# Side-chain changes in a nanobody modelled against a DUF3168 protein

The target was a DUF3168 domain-containing protein from Roseobacteraceae, possibly one domain of the full protein.

Target sequence: MEETLFQVLSPLGHPVVWGVFDEEQPYPQISLQQISGPGNHTLTGRGGIETARVQINVDAETYLDARDTAAQIALALEAIRNTGGIVRCYELNRRAAHSAADGDVIRRFSLDFKVRYRA

Starting nanobody: QVQLQESGGGLVQPGGSLRLSCAASGFTDSIVAERWYRQAPGEEREFVAFIYVANGYANYADSVKGRFTISRDNGKNTLYLQMNSLKPEDTAVYFCVAWLYNGEKSWGQGTQVTVSS

In silico complex, binder last:
């Protein structure tokens, strides 16, 4: 699941990471984290379809860059159809937020996706 | 492995049109997205356009928006770039690139496009 999500977002041309960046990277930046695992609200078995909730954060220097990058992410993830072990992604939520940083205002959009995948 | 072969380059007058093709072969089900890049002599490679294979979502560099159209025939595993209203600054070697789900990229050898005044 994690590798496929990373590779699907990479063609957008922005830095992508699971978790946090180790080094300074250009904006817009894309970070992913898993919010909930396969055992949260699903019956899971070997070879079955599992469900995860993944948060994707876009950090950018302007509101428009953050919004536009978030829209691109949603389109890229909604392109997945039984590929790389992922059945499909569904956007659950998209919200604007501020990432507080000293000296600079960074604009953030956060997206929550439900990811259905083969374990 | 995925192999890419470009075709359709050539010499064209300003204002003219060309359509580039990029045929993919091998394990093409592993392709996430494809891109066109171009490189003029003495310059770095420049992004031109991308397309996601599964849903056709595409985007373009600002310098080519409205003039170029990327498309893909998934049945033939062939990527296209329709280039209209060509300008001398579009002169470059054009490369197709496939981005694979395993993190590998496959590059074509390139096709020359020359827009002569």
């Amino acid at each position: 699941m994690e590798e496929t999500l990373f590779q699907v977002l990479s063609p957008l041309g922005h830095p992508v990471v699971w978790g946090v960046f180790d080094e300074e990277q250009p904006y817009p930046q894309i970070s992913l984290q898993q919010i909930s695992g396969p055992g949260n609200h699903t019956l899971t078995g070997r070879g079955g379809i599992e469900t995860a909730r993944v948060q994707i954060n876009v950090d950018a220097e302007t509101y428009l860059d953050a919004r536009d990058t978030a829209a691109q992410i949603a389109l890229a993830l909604e392109a997945i159809r039984n590929t790389g072990g992922i059945v499909r992604c569904y956007e659950l939520n998209r919200r604007a937020a501020h990432s507080a940083a000293d000296g600079d205002v960074i604009r953030r959009f956060s997206l929550d996706f439900k990811v259905r995948y083969r374990a | 492995q995925v192999q890419l072969q470009e075709s359709g380059g050539g010499l064209v007058q300003p204002g003219g049109s060309l359509r580039l093709s990029c045929a993919a072969s091998g394990f093409t089900d592993s392709i996430v997205a494809e891109r066109w890049y171009r490189q003029a002599p003495g310059e770095e490679r420049e992004f031109v356009a991308f397309i996601y294979v599964a849903n056709g979502y595409a985007n373009y560099a600002d310098s080519v928006k409205g003039r170029f159209t990327i498309s893909r025939d998934n049945g033939k595993n062939t990527l296209y770039l329709q280039m209209n209203s060509l300008k001398p600054e579009d002169t470059a070697v054009y490369f197709c690139v496939a981005w694979l789900y395993n993190g590998e990229k496959s590059w074509g050898q390139g096709t020359q496009v020359t827009v002569s005044s």

The site was a largely hydrophobic patch on two helical stretches of the target, one bearing Val8, Pro11 and Leu12, the other Gln72, Leu75, Ala76 and Ala79. Loop residues Thr83 and Gly84 lay alongside. All structures and shifts in binding described here were computed, and none was measured.

Each step altered the best design so far, called the parent, and was compared with it. Residues are numbered sequentially along each chain, not by an antibody scheme.

## Step 1. Position 52

Changing tyrosine 52 to isoleucine in the binder's CDR2 sharply decreased predicted affinity. Tyr52 had packed against the target's Val8, Pro11, Leu12 and Ala76 and hydrogen-bonded to the Val8 backbone. The variant could not be placed reliably on the target. Isoleucine is hydrophobic but shorter and has no hydroxyl, so it probably could not do both jobs. The parent was kept.

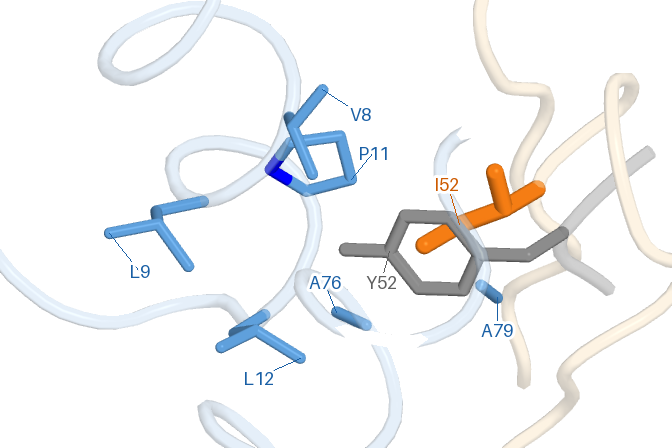
Tyrosine 52 to isoleucine near target Val8, Pro11 and Leu12, with the old side chain gray, the new one orange and target residues blue. Only one of the repeated predictions is pictured each time, with dashes for its possible hydrogen bonds; the text counts only contacts that most of the models share.

## Step 2. Positions 52 and 102

With tyrosine 52 to glutamate and, in CDR3, asparagine 102 to valine, computed binding went down steeply. No dependable binding arrangement emerged. Asn102 had only brushed the target's Glu3, whereas glutamate replaced a well-packed ring with a charge among nonpolar groups. That made position 52 the likelier cause, though the pair was not separated. Both changes were dropped.

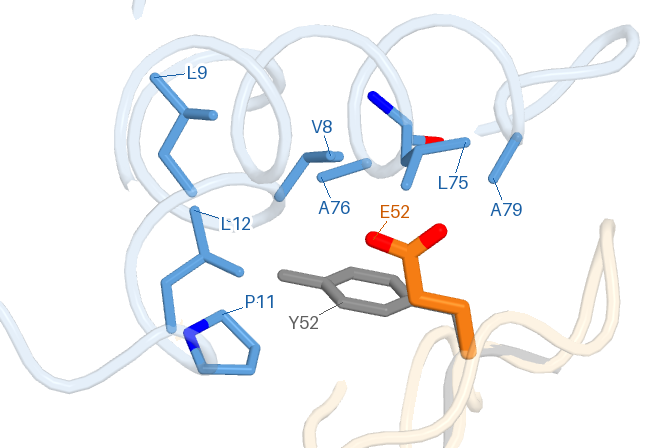
Tyrosine 52 to glutamate, overlaid on the parent's pose near target Val8, Pro11 and Leu12.

## Step 3. Positions 58 and 99

Alanine 58 to threonine in CDR2 and tryptophan 99 to phenylalanine in CDR3 made the modelled interface deteriorate badly. Trp99 had rested on the target's Ser10 and Pro11, while Ala58 had no lasting contact. The variant's position was uncertain, and the contacts did not reveal which change was responsible. The parent stayed.

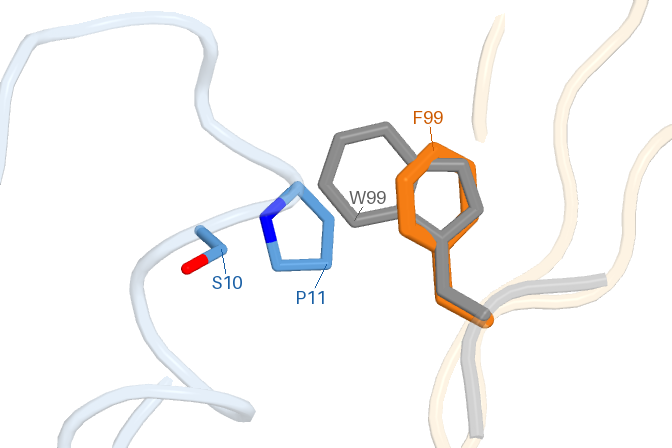
Tryptophan 99 to phenylalanine, overlaid on the parent's pose beside target Ser10 and Pro11.

## Step 4. Positions 33 and 99

Predicted affinity decreased greatly after alanine 33 to isoleucine in CDR1 and tryptophan 99 to asparagine. Both original residues had packed against the target's Pro11, and the variant found no convincing fit. Isoleucine may have crowded the proline, or the small, polar asparagine may have covered it poorly. Neither was retained.

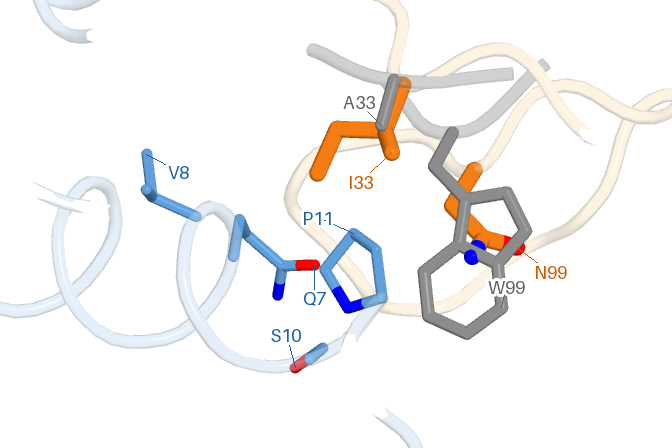
Alanine 33 to isoleucine and tryptophan 99 to asparagine, overlaid on the parent's pose near target Ser10 and Pro11.

## Step 5. Positions 99 and 100

Tryptophan 99 to phenylalanine, this time with leucine 100 to phenylalanine, improved the modelled interface. Phe99 gave up the contact with target Ser10 but stayed on Pro11, a natural partner for an aromatic face. Phe100 only grazed target Gln7, as leucine had, so the contacts did not explain the gain. Phenylalanine at 99 was evidently acceptable here, casting suspicion on Thr58 in step 3. This variant became the parent.

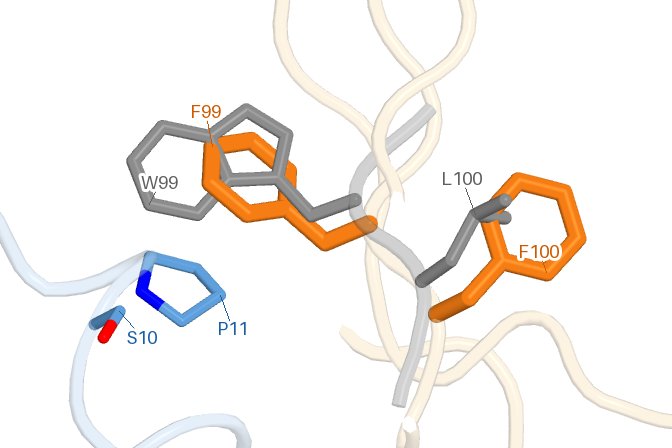
Tryptophan 99 to phenylalanine and leucine 100 to phenylalanine, with target Ser10 and Pro11.

## Step 6. Position 57

Computed binding went far down when CDR2 took the change tyrosine 57 to serine. The ring had lain against the target's Gln72 and Leu75, and without it the binder had no well-defined placement. Serine keeps a hydroxyl but probably offered too little surface to cover the leucine. Tyr57 remained.

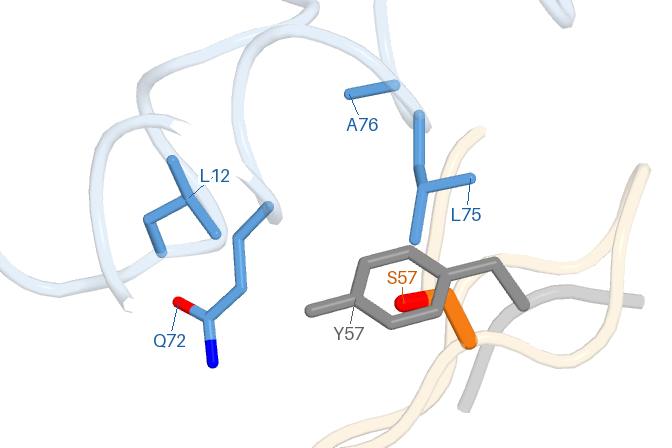
Tyrosine 57 to serine near target Gln72 and Leu75.

## Step 7. Position 54

Alanine 54 to glycine in CDR2 greatly increased predicted affinity. Ala54 had packed against the target's Ala79, whereas glycine only skimmed Ala79 and Arg81. Elsewhere, the binder's Tyr101 gained packing against target Thr4. Removing the methyl group, or allowing backbone angles that alanine disfavors, may have let the binder settle more snugly. Gly54 was carried forward.

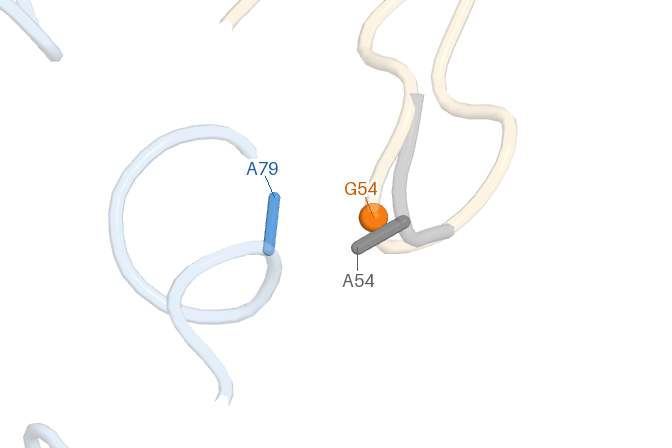
Alanine 54 to glycine beside target Ala79.

## Step 8. Position 52

Tyrosine 52 to isoleucine, repeated in the new parent, again sent computed binding steeply down. By now Tyr52 also reached the target's Ala79, in addition to its earlier packing and its bond to the Val8 backbone. The variant could not be positioned with confidence, suggesting that the intervening gains had not relieved the need for this tyrosine. It stayed.

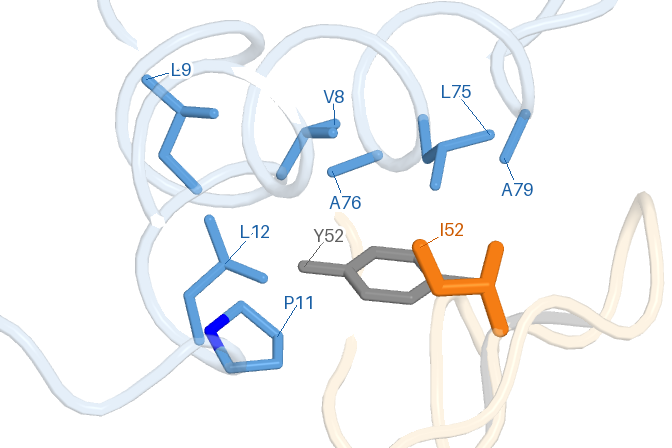
Tyrosine 52 to isoleucine, overlaid on the parent's pose near target Val8, Leu12, Ala76 and Ala79.

## Step 9. Positions 35 and 99

The modelled interface deteriorated with arginine 35 to tyrosine in CDR1 and phenylalanine 99 to asparagine. Arg35 had hydrogen-bonded to the backbone of target Pro11 and Leu12, while Tyr35 merely packed against Pro11. Asn99 exchanged packing on that proline for a hydrogen bond to target Ser10. The new contacts apparently did not repay the old ones, though either change could have caused the loss. Both were discarded.

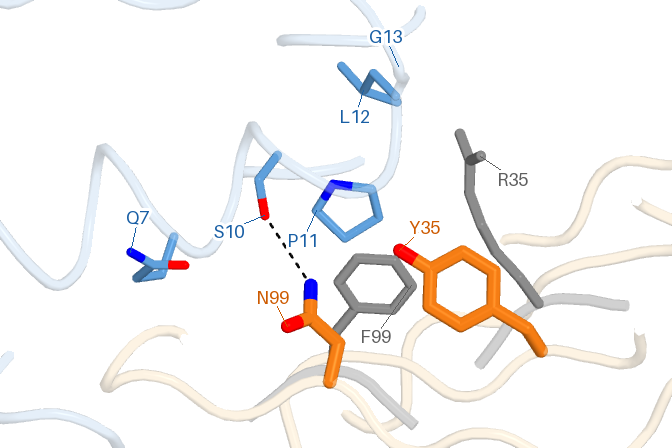
Arginine 35 to tyrosine and phenylalanine 99 to asparagine around target Ser10, Pro11 and Leu12.

## Step 10. Position 99

Phenylalanine 99 to leucine caused a large decrease in predicted affinity. Phe99 had packed against target Pro11, and the leucine variant had no trustworthy docking arrangement. Since leucine is also hydrophobic, the result suggested that the flat aromatic face mattered. The parent was unchanged.

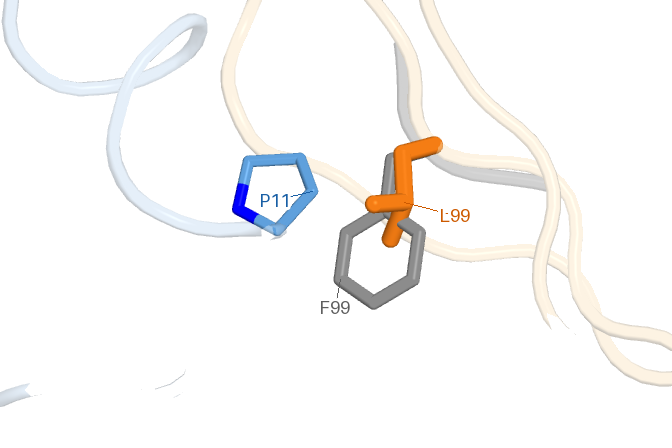
Phenylalanine 99 to leucine, overlaid on the parent's pose beside target Pro11.

## Step 11. Position 101

After tyrosine 101 to arginine in CDR3, the modelled interface deteriorated severely. Tyr101 had spanned the target's Thr4, Val8, Thr83 and Gly84, with a hydrogen bond to Thr83. The variant's placement was unresolved. Arginine can donate hydrogen bonds, but its flexible, charged chain was probably a poor substitute for a ring lying between helix and loop. Tyr101 was kept.

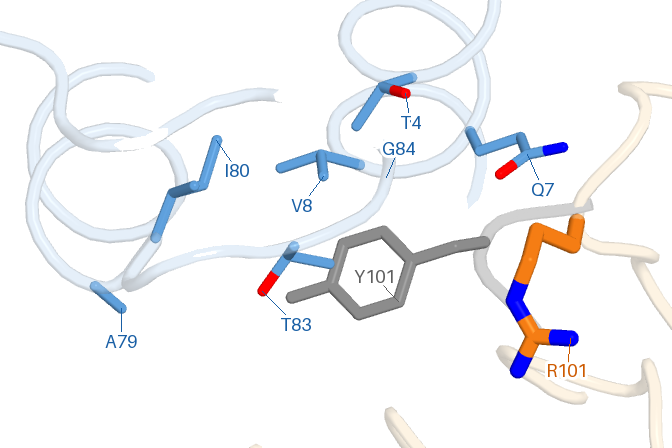
Tyrosine 101 to arginine among target Thr4, Val8, Thr83 and Gly84.

## Step 12. Positions 50, 100 and 104

With phenylalanine 50 to isoleucine in CDR2, plus phenylalanine 100 to tyrosine and glutamate 104 to threonine in CDR3, computed binding went up. Phe50 had packed against target Leu12. Ile50 instead met Pro11, on which the binder's Tyr52 no longer packed. Position 100 still only brushed target Gln7, and position 104 had no persistent contact before or after. Repacking around the proline may have helped, but no single change could be credited. All three entered the parent.

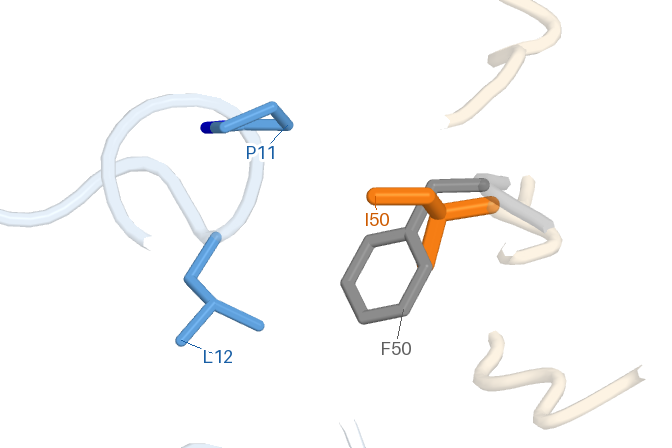
Phenylalanine 50 to isoleucine near target Pro11 and Leu12.

## Step 13. Position 57

Tyrosine 57 to arginine decreased predicted affinity by a wide margin. In place of the ring's packing on target Gln72 and Leu75, there was no reliable arrangement at all. Both a short and a long polar side chain had now fared poorly, suggesting that this spot favored a broad, mostly nonpolar surface. The change was set aside.

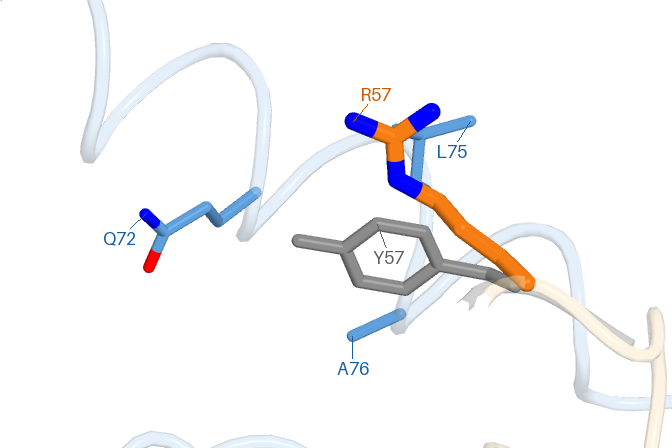
Tyrosine 57 to arginine, overlaid on the parent's pose near target Gln72 and Leu75.

## Step 14. Position 30

Serine 30 to glutamate in CDR1 left computed binding essentially unchanged. Serine had made no stable contact, and the longer glutamate just reached the target's Thr83 and Gly84. At this rim its charge could presumably stay in water, costing and adding little. The parent kept Ser30.

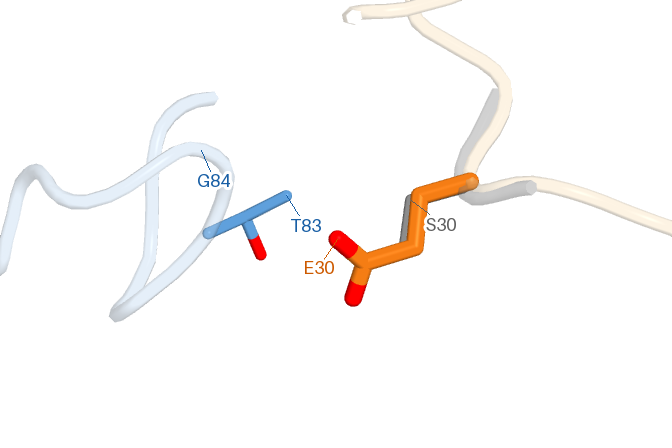
Serine 30 to glutamate near target Thr83 and Gly84.

## Step 15. Positions 32, 57 and 103

Valine 32 to alanine in CDR1, tyrosine 57 to alanine and, in CDR3, glycine 103 to isoleucine together made the modelled interface deteriorate drastically. Val32 had packed on target Val8 and Tyr57 on Gln72 and Leu75, while Gly103 had grazed Gln7. No credible complex resulted. Given steps 6 and 13, losing Tyr57 might have been enough, so little could be learned about the other two changes. None was adopted.

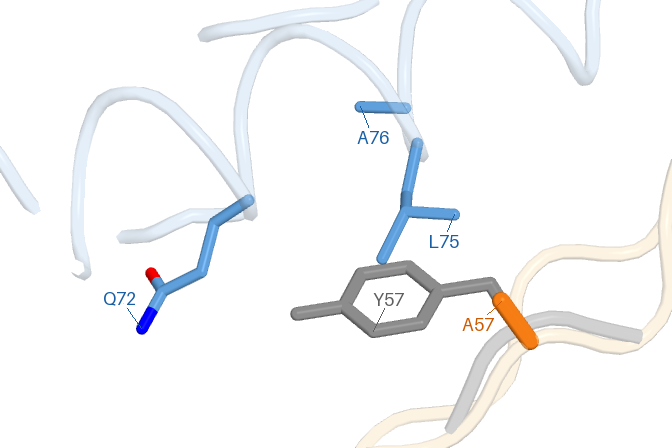
Tyrosine 57 to alanine, overlaid on the parent's pose near target Gln72 and Leu75.

## Step 16. Positions 52 and 101

Computed binding went down heavily with tyrosine 52 to tryptophan and tyrosine 101 to valine. Tyr52 had bonded to the target's Val8 backbone and packed among Val8, Leu12, Ala76 and Ala79. Tyr101 had covered Thr4, Val8, Thr83 and Gly84. The variant's placement was doubtful. Tryptophan may have been too bulky or valine too short, and the pairing left this open. The parent stood.

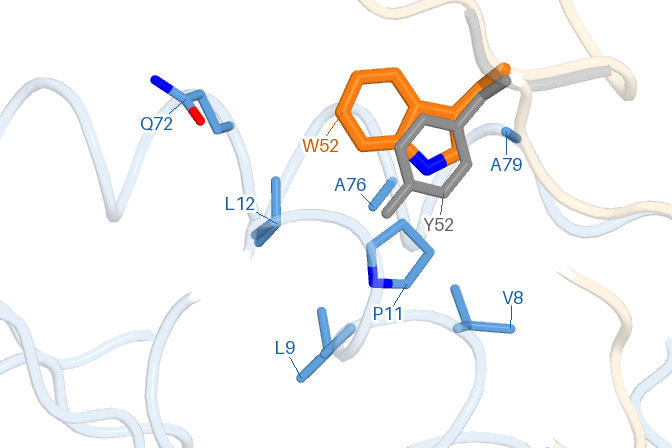
Tyrosine 52 to tryptophan near target Val8, Leu12, Ala76 and Ala79.

## The resulting design

The best design came from step 12 and differed from the start by Ile50, Gly54, Phe99, Tyr100 and Thr104. Its predicted affinity had increased greatly, and its interface was modelled with confidence.

Final nanobody: QVQLQESGGGLVQPGGSLRLSCAASGFTDSIVAERWYRQAPGEEREFVAIIYVGNGYANYADSVKGRFTISRDNGKNTLYLQMNSLKPEDTAVYFCVAFYYNGTKSWGQGTQVTVSS

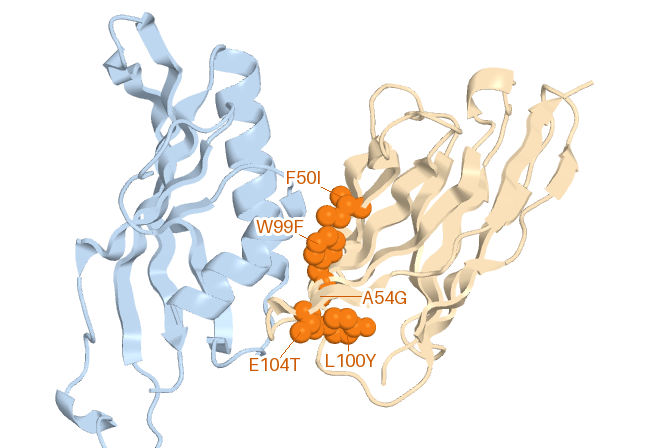
The final complex, with the target pale blue, the binder pale orange and side chains differing from the start as orange spheres.

## What this target wants from a binder

The predictions favored three binder tyrosines across the hydrophobic patch. Tyr52 lay between the helical stretches and bonded to the target's Val8 backbone, Tyr57 covered Gln72 and Leu75, and Tyr101 linked Thr4 and Val8 to the loop at Thr83 and Gly84.

Around the target's Pro11, they favored an aromatic ring at binder position 99, accompanied in the best design by nonpolar Ala33 and Ile50. The binder's Val32 packed on target Val8, while its Arg35 and Asn55 hydrogen-bonded to the target backbone, at Pro11 and Leu12 and at Leu75 respectively. These supporting residues were never varied alone, so their individual worth was less certain. Glycine at binder position 54, facing target Ala79, gave the only predicted gain traceable to one change.

The predictions argued against replacing the three tyrosines with smaller or charged side chains, and against treating isoleucine at 52 or leucine at 99 as a stand-in for a ring. An added charge was tolerated at position 30, on the rim, while the center favored aromatic packing with hydrogen bonds to the target backbone.